Q: A glutamine in one of the target's loops sits against the antibody's heavy chain. What are these proteins?

A: The target is a helix-turn-helix transcriptional regulator from Burkholderiaceae, possibly one domain of it, and the binder is an antibody Fv. All structures and effects on binding here come from computation, not experiment.

Q: These are the sequences, numbered sequentially along each chain.

Target: MLFPIIAATLGKRELDVLRLVAAGLTSKEIGKKLKISPRTVSKHRENLMRKLQIHDMAGLLRIANSLR

Starting antibody: VH: EVQLVESGGGLVQPGGSLRLSCAASGFTFSSFHMSWVRQAPGKGPEWVANILTDGSVTHYVDSVKGRFTISRDNAKNSLYLQMNSLRAEDTAVYYCARIMNEDNPRSYWGQGTLVTVSS VL: DIQMTQSPSSLSASVGDRVTVTCRASEFIAIYLNWYQQKPGKAPKVLIYAASNLQSGVPSRFSGSGSGTDFTLTISSLQPEDFATYYCQQALYNPATFGQGTKLEIK

In silico complex, binder last:
Amino acid sequence: MLFPIIAATLGKRELDVLRLVAAGLTSKEIGKKLKISPRTVSKHRENLMRKLQIHDMAGLLRIANSLR
Amino acid sequence: EVQLVESGGGLVQPGGSLRLSCAASGFTFSSFHMSWVRQAPGKGPEWVANILTDGSVTHYVDSVKGRFTISRDNAKNSLYLQMNSLRAEDTAVYYCARIMNEDNPRSYWGQGTLVTVSS
Amino acid sequence: DIQMTQSPSSLSASVGDRVTVTCRASEFIAIYLNWYQQKPGKAPKVLIYAASNLQSGVPSRFSGSGSGTDFTLTISSLQPEDFATYYCQQALYNPATFGQGTKLEIK
């Protein structure tokens, strides 16, 4: 099961990006929704993966699902 | 056995400095994000600072920004807190803490080192 | 920062009693709530993580429940070693924040 204490190292924008990636949105679509560039979205995505110590989409989806 | 042993606490005057150290053993230190947590007498704990495995810092509590610096040396299995411009409200037991992750959902804290800031 | 309000602040109980402690978050935190036990002179120890998951080595008389903003720690049959201070802590938003504690004392 997912262990949420890692989320305490994430900022609000990184949590927003995490939720939208888990909903299946592309970096371009996330950028539109959050009013930031797709490059900035990609940076947030890289940072949250590093902070959460996960290596693939399956790990990311497990954590994002625990936010529901 | 996971062990975290803090050192460097003591009595210091306001405006002074201290450097806290934490020696880690029993686990792969470089694989874990680390933290300093403090607890003032009679109060609940407070996260002071967080540092990732690669040494990047993700958090300082507002009351210590610009005064405290968290750092780590993965080759020495050590975590540090440089504390400058100390104030009476910094008086607390300071704990070294290993941050839980998905692969290792167990929290470990050291026994703490006391910092007293008093004239 | 998210405020964590514990209730009660202190509690007297006897060995064998069922004890409950509550914790309320000032904002929605989903299930990202941990419970800690602290004995005098010692570091806090995690009992429950993610609202309801028992940490390895913690007796089964401890349980946690809740989600969103309201959470409960329950000790089903109090033992002598359970007299301690208990803290809740949210772990969703940086910075993680603790409640002020509930001191559980022998009656």
């Amino acid at each position: 099961m997912l262990f949420p204490i890692i989320a305490a190292t994430l900022g609000k924008r990184e949590l927003d990006v995490l939720r939208l990636v888990a909903a299946g949105l592309t970096s371009k679509e996330i950028g539109k929704k959050l009013k930031i560039s797709p490059r900035t979205v990609s940076k947030h995505r890289e940072n949250l993966m590093r902070k959460l110590q996960i290596h693939d989409m399956a790990g990311l989806l497990r954590i994002a699902n625990s936010l529901r | 056995e996971v062990q975290l042993v803090e050192s460097g606490g003591g009595l210091v005057q306001p405006g002074g400095s201290l450097r806290l150290s934490c020696a880690a053993s029993g686990f792969t230190f470089s694989s874990f994000h680390m933290s300093w947590v403090r607890q003032a007498p009679g109060k609940g704990p407070e996260w002071v600072a967080n540092i990732l495995t690669d040494g990047s810092v993700t958090h300082y509590v507002d009351s210590v920004k610009g005064r405290f610096t968290i750092s780590r040396d993965n080759a020495k299995n050590s975590l540090y807190l440089q504390m400058n411009s100390l104030r009476a409200e910094d008086t607390a037991v300071y704990y070294c803490a290993r941050i839980m992750n998905e692969d290792n959902p167990r929290s470990y804290w050291g026994q703490g080192t006391l910092v007293t800031v008093s004239s | 920062d998210i405020q964590m309000t514990q209730s009660p602040s202190s509690l007297s109980a006897s060995v064998g009693d069922r004890v409950t402690v509550t914790c309320r978050a000032s904002e929605f935190i989903a299930i990202y709530l941990n419970w800690y036990q602290q004995k005098p002179g010692k570091a806090p120890k995690v009992l429950i993580y993610a609202a309801s998951n028992l940490q390895s080595g913690v007796p089964s008389r401890f349980s946690g429940s809740g989600s969103g903003t309201d959470f409960t720690l329950t000790i089903s049959s109090l033992q002598p070693e359970d007299f301690a201070t208990y803290y809740c802590q949210q772990a969703l938003y940086n910075p993680a924040t603790f409640g002020q504690g509930t001191k559980l004392e022998i009656k």

How do they meet?

A: That glutamine is target Gln53. The heavy chain also touches target Phe3, Arg50, Lys51 and Arg62, while the light chain covers the N-terminal loop, Leu15, Ser66 and Leu67. Each mutant is built on and compared with the reference, the best design so far.

Q: What does heavy V57I + E102I do?

A: It gives a predicted gain and becomes the reference. Heavy Ile57 reaches target Asn47 and Lys51, where valine had no stable contact. Heavy Ile102 touches target Met1, giving up glutamate's Phe3 contact and Arg62 salt bridge. The antibody also repositions, so neither edit alone can be credited.

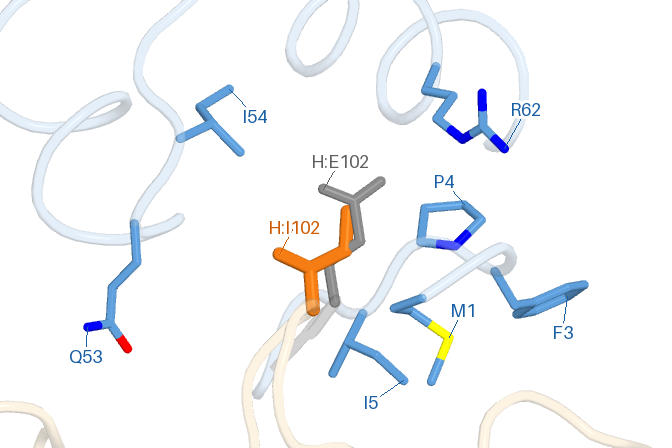
Heavy E102I near target Met1, Phe3 and Arg62, with the old side chain gray, the new orange and target residues blue. Each close-up shows one of several predicted models, with close polar atoms joined by dashes; only those that persist from model to model count as bonds in the text.

Q: And heavy S56R + I102L?

A: Predicted affinity falls sharply, and no reliable complex emerges. Heavy Ser56 lay beside target Arg50, so arginine may bring charge repulsion, but the leucine's effect cannot be separated.

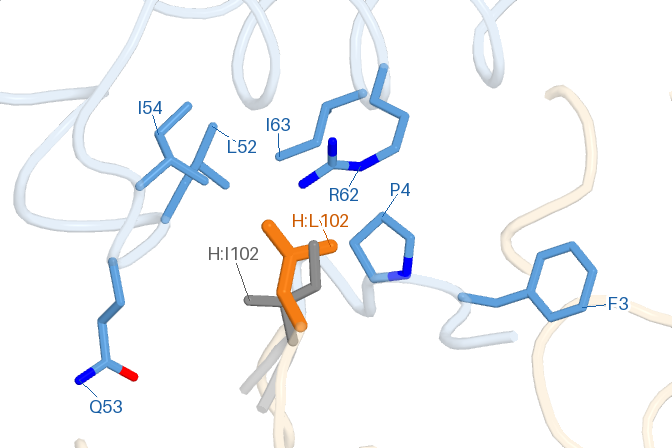
Heavy I102L with target Phe3, Ile54 and Ile63.

Q: Light F28K + Y93P?

A: This is computed to be unfavorable. Light Lys28 loses phenylalanine's faint contact with target Leu67 and Arg68. Light Tyr93 rested against target Lys12 and Leu15, whereas proline only grazes that area.

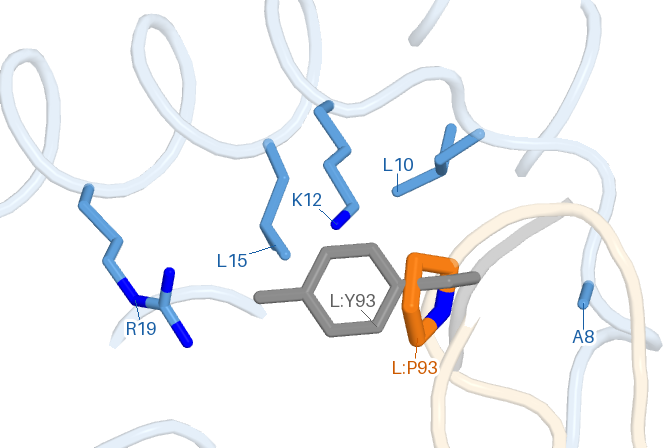
Light Y93P with target Lys12 and Leu15.

Q: What about light A91I + Y93D?

A: A large predicted loss, with no dependable binding geometry. Light Ala91 paired its backbone with target Ala7 and Ala8. Isoleucine may crowd that pairing, and aspartate seems a poor partner for target Leu15.

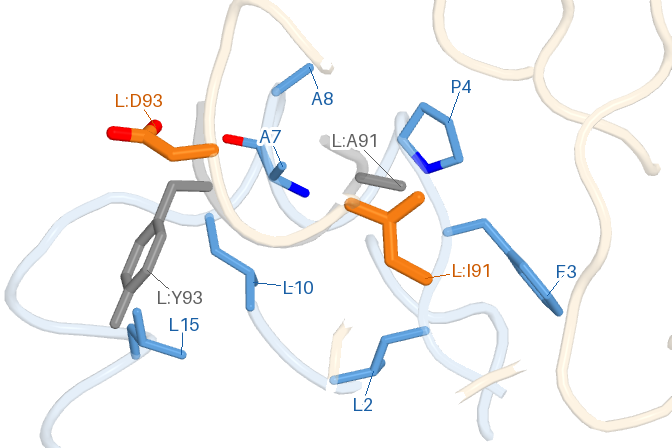
Light A91I + Y93D with target Ala7, Ala8 and Leu15.

Q: Light Y32F + N94Q?

A: The pair is predicted to weaken binding. Without its hydroxyl, light Phe32 cannot hydrogen-bond to target Ser66, and it trades Pro4 and Ile6 for Phe3. Light Gln94 keeps the backbone bond to target Leu10 but leaves Thr9.

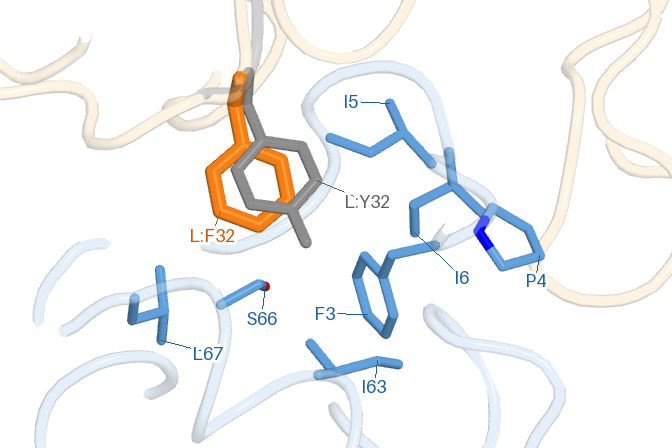
Light Y32F with target Pro4, Ile6 and Ser66.

Q: How does light F28Y + N94Y fare?

A: Predicted affinity rises, and both edits are carried forward. Light Tyr28 hydrogen-bonds to target Arg68's backbone, which phenylalanine only brushed. Light Tyr94 keeps the backbone bond to target Leu10, adds one to Ala8, and lies against Leu10 and Gly11 instead of Thr9.

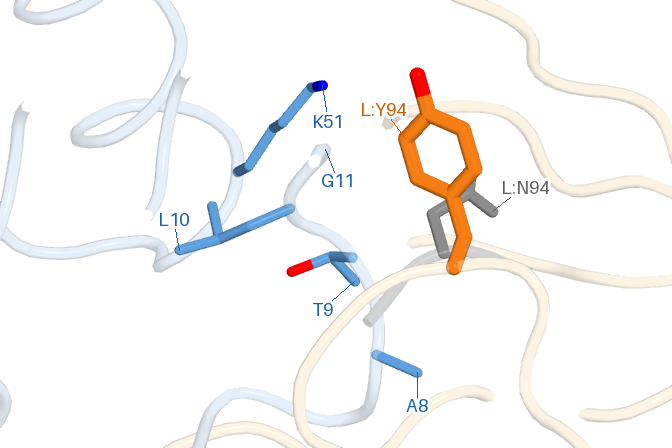
Light N94Y with target Ala8, Leu10 and Gly11.

Q: Light Y94P?

A: Predicted affinity drops steeply. The backbone bonds to target Ala8 and Leu10 vanish, probably because proline lacks an amide hydrogen and constrains the loop. It touches target Ala7 instead, and the antibody shifts, losing heavy contacts with Asn47, Arg50 and Lys51.

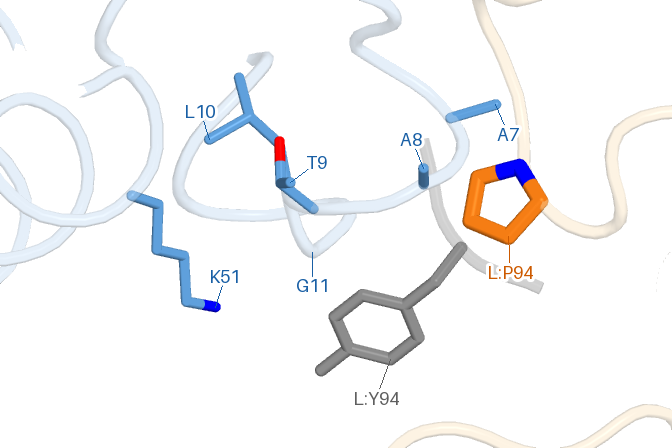
Light Y94P with target Ala7, Ala8 and Leu10.

Q: And light A30N + Y93S?

A: This is computed to be strongly unfavorable. Light Asn30 adds hydrogen bonds to the backbone of target Ser66, Leu67 and Arg68. However, serine hardly covers any of light Tyr93's patch at target Gly11, Lys12 and Leu15, and light Tyr32 loses contacts. New hydrogen bonds apparently need not repay lost packing.

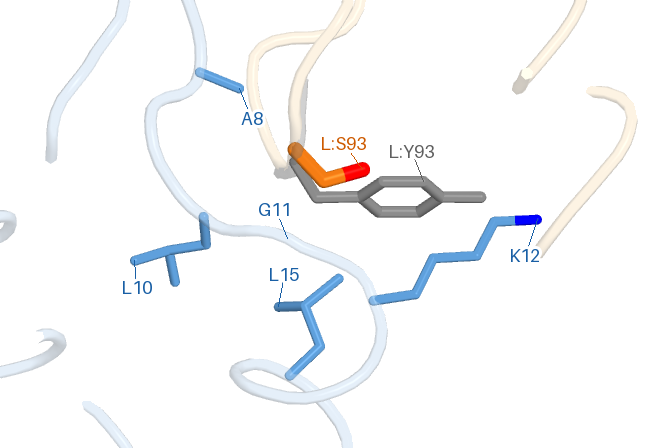
Light Y93S with target Gly11, Lys12 and Leu15.

Q: What happens with heavy D103R?

A: It is predicted to strengthen binding, making this the reference. Aspartate only skimmed target Leu2, while arginine, a long hydrogen-bond donor, reaches Gln53's backbone. Neighboring heavy Ile102 gains a backbone bond with target Phe3 and contact with Ile63, which may contribute.

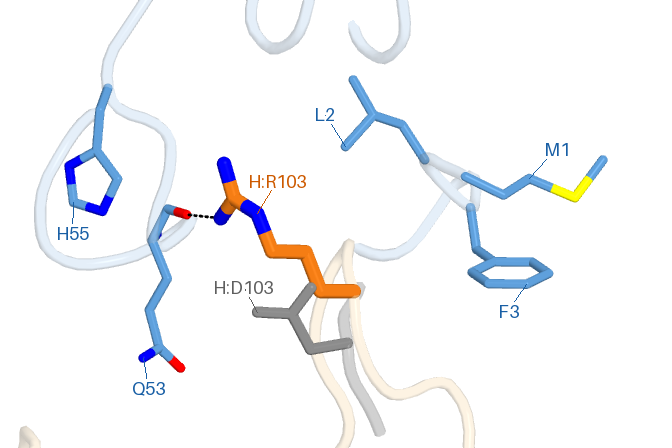
Heavy D103R with target Leu2, Phe3 and Gln53.

Q: Heavy H59Q + light Y28F?

A: Predicted affinity is essentially unchanged, so the reference stays. Heavy Gln59 exchanges histidine's bond to target Lys51 for one to Thr9's backbone. Light Phe28 loses the bonds to the backbone of target Leu67 and Arg68.

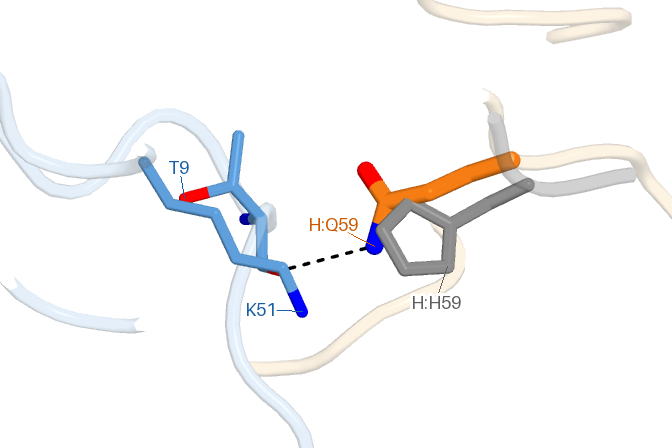
Heavy H59Q with target Thr9 and Lys51.

Q: Light Y93W + Y94Q?

A: The predicted loss is large. Light Trp93 still covers target Lys12 and Leu15, though not Gly11. Light Gln94 touches target Leu10 but loses the backbone bonds to it and Ala8, a plausible cause.

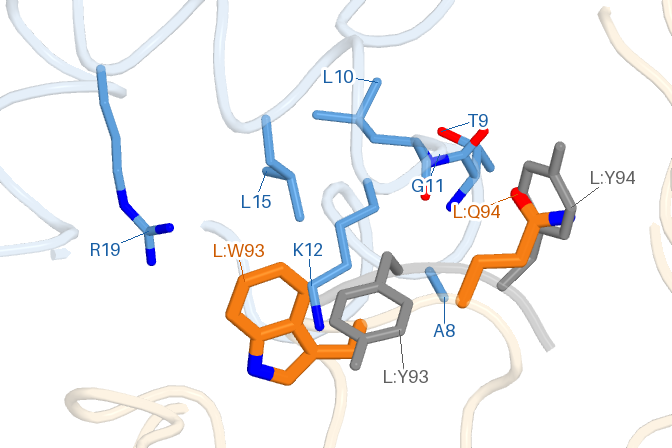
Light Y93W + Y94Q with target Ala8, Leu10 and Leu15.

Q: What about heavy I102Y + light Y28F?

A: Predicted affinity falls. Heavy Tyr102 touches target Leu2 and Pro4 but gives up isoleucine's contacts with Ile54 and Ile63 and its backbone bond with Phe3. Heavy Arg103 releases target Gln53, and light Phe28 merely rests against Arg68, without hydrogen bonds.

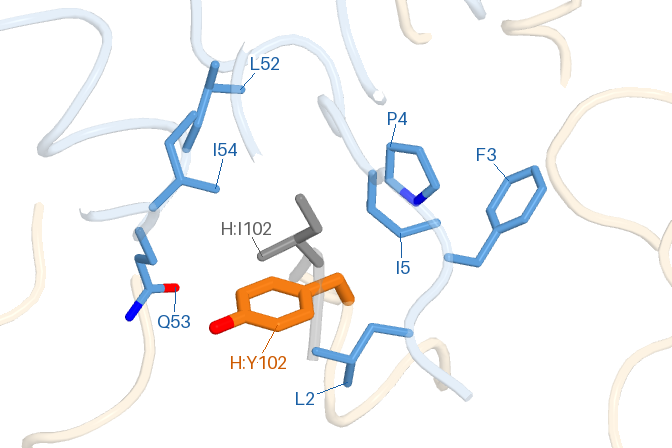
Heavy I102Y with target Leu2, Pro4 and Ile54.

Q: Heavy N101L?

A: This is predicted to weaken binding greatly. Leucine still touches target Gln53 but cannot make asparagine's hydrogen bond. Heavy Ile102 also loses target Phe3 and Ile54, suggesting that the asparagine helps position the loop.

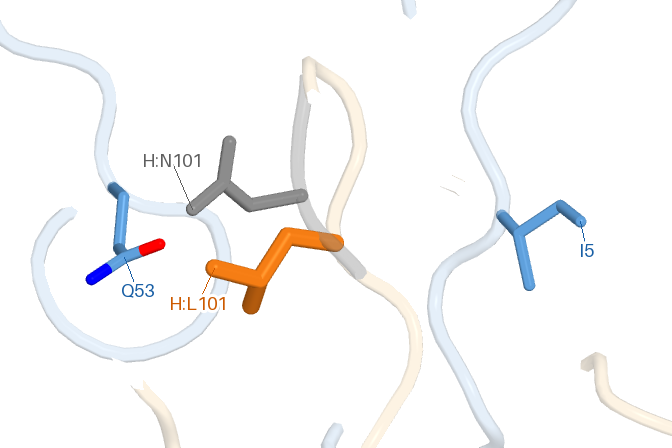
Heavy N101L with target Ile5 and Gln53.

Q: And light A91S + Y94T?

A: The computed effect is neutral, and neither edit is kept. Light Ser91, small like alanine, preserves the pairing with target Ala7 and Ala8. Light Thr94 loses target Ala8 and Gly11 but retains the backbone bond to Leu10, so a ring seems optional there.

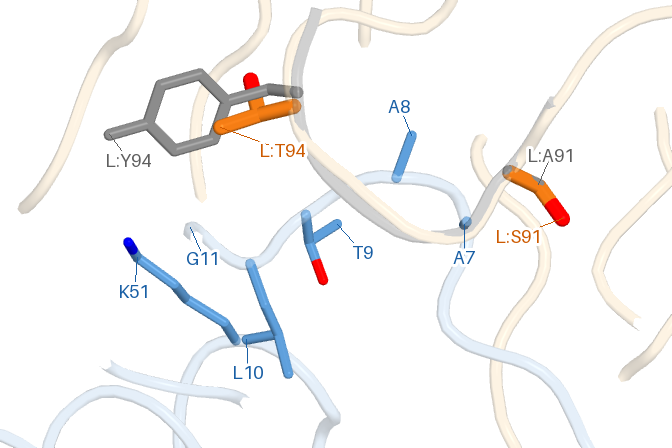
Light A91S + Y94T with target Ala7, Ala8 and Leu10.

Q: Heavy M100E + light A91F?

A: Predicted affinity falls a long way. Light Phe91 abandons target Ala7 and Ala8 for Leu2 and Phe3, perhaps for lack of room. Heavy Glu100 replaces methionine's packing against target Ile5 with a backbone bond. The complex rearranges, and heavy Asn101 loses target Gln53.

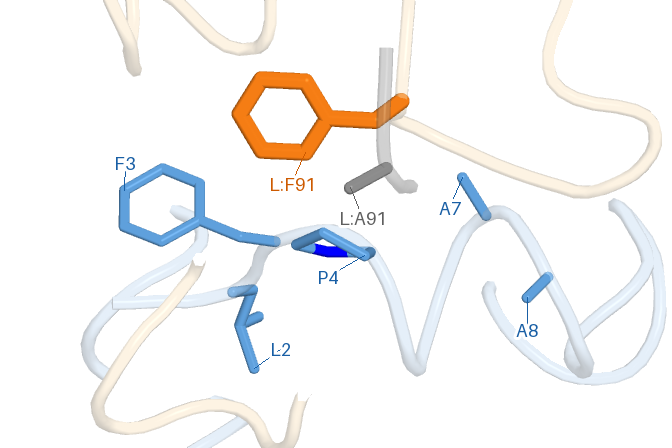
Light A91F with target Leu2, Phe3, Ala7 and Ala8.

Q: How about heavy I102Y + light A91S?

A: It brings a predicted loss. Light Ser91 keeps alanine's contacts, casting suspicion on the tyrosine. Heavy Tyr102 holds target Leu2, Phe3 and Ile54 and bonds to Gln53's backbone, but misses Ile63, while heavy Arg103 again loses Gln53.

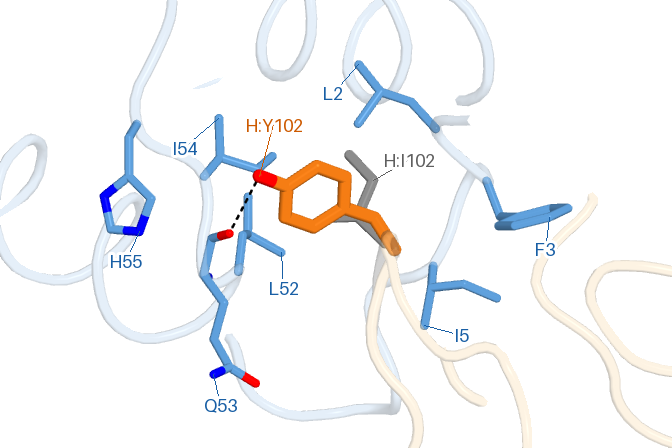
Heavy I102Y with target Phe3, Gln53 and Ile54.

Q: Light Y28F by itself?

A: Predicted affinity holds level despite the lost bonds to target Leu67 and Arg68, and the reference stays. The hydroxyl seems dispensable, which points to light N94Y for the earlier paired gain and to heavy I102Y for the loss seen alongside light Y28F.

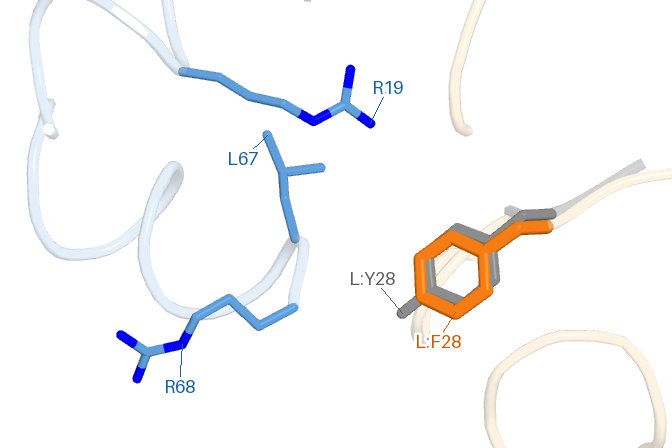
Light Y28F with target Leu67 and Arg68.

Q: Heavy M100L + R103Q?

A: Together they are computed to be very unfavorable. Heavy Leu100 still contacts target Ile5, but the shorter Gln103 loses arginine's bond to Gln53's backbone. Heavy Ile102 also lets go of target Phe3 and Ile63. This suggests the arginine matters, although the edits are not separated.

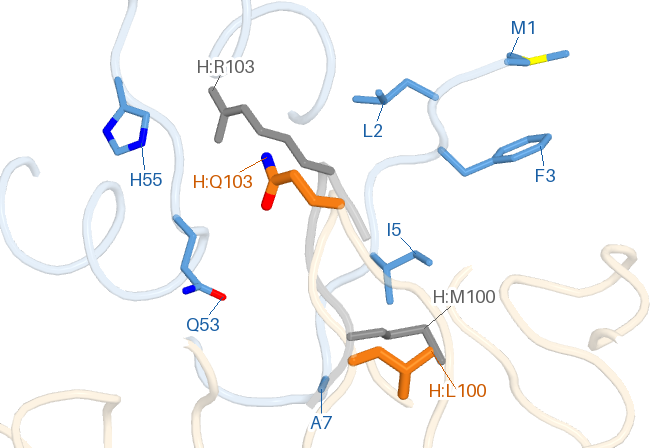
Heavy M100L + R103Q with target Ile5 and Gln53.

Q: Which design comes out best?

A: The one with heavy V57I + E102I + D103R and light F28Y + N94Y, a large predicted gain over the start with a confidently modelled interface.

Final antibody: VH: EVQLVESGGGLVQPGGSLRLSCAASGFTFSSFHMSWVRQAPGKGPEWVANILTDGSITHYVDSVKGRFTISRDNAKNSLYLQMNSLRAEDTAVYYCARIMNIRNPRSYWGQGTLVTVSS VL: DIQMTQSPSSLSASVGDRVTVTCRASEYIAIYLNWYQQKPGKAPKVLIYAASNLQSGVPSRFSGSGSGTDFTLTISSLQPEDFATYYCQQALYYPATFGQGTKLEIK

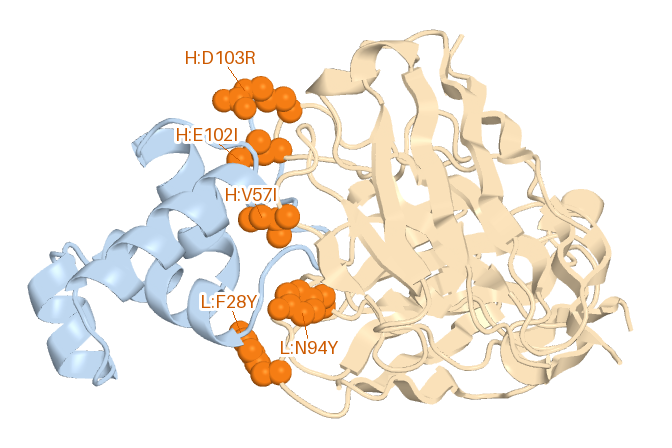
The final complex, with the target pale blue, the antibody pale orange and changed side chains as orange spheres.

Q: What does this target want from a binder?

A: Around target Gln53, the predictions favor hydrogen bonding from heavy Asn101 and Arg103. Between those two, they prefer heavy Ile102 to tyrosine against target Leu2, Ile54 and Ile63. Heavy Ile57 adds contact with target Asn47 and Lys51.

Along the target's N-terminal loop, they favor backbone pairing, with a small residue at light 91 and tyrosine, or perhaps threonine, at light 94. They also favor light Tyr93 over target Lys12 and Leu15, and light Tyr32 beside Ser66, though that evidence comes from paired edits. Light 28 accepts tyrosine or phenylalanine.

The clearest things to avoid are proline at light 94 and leucine at heavy 101. Paired edits also argue against bulk at light 91, small residues at light 93, and shortening heavy Arg103.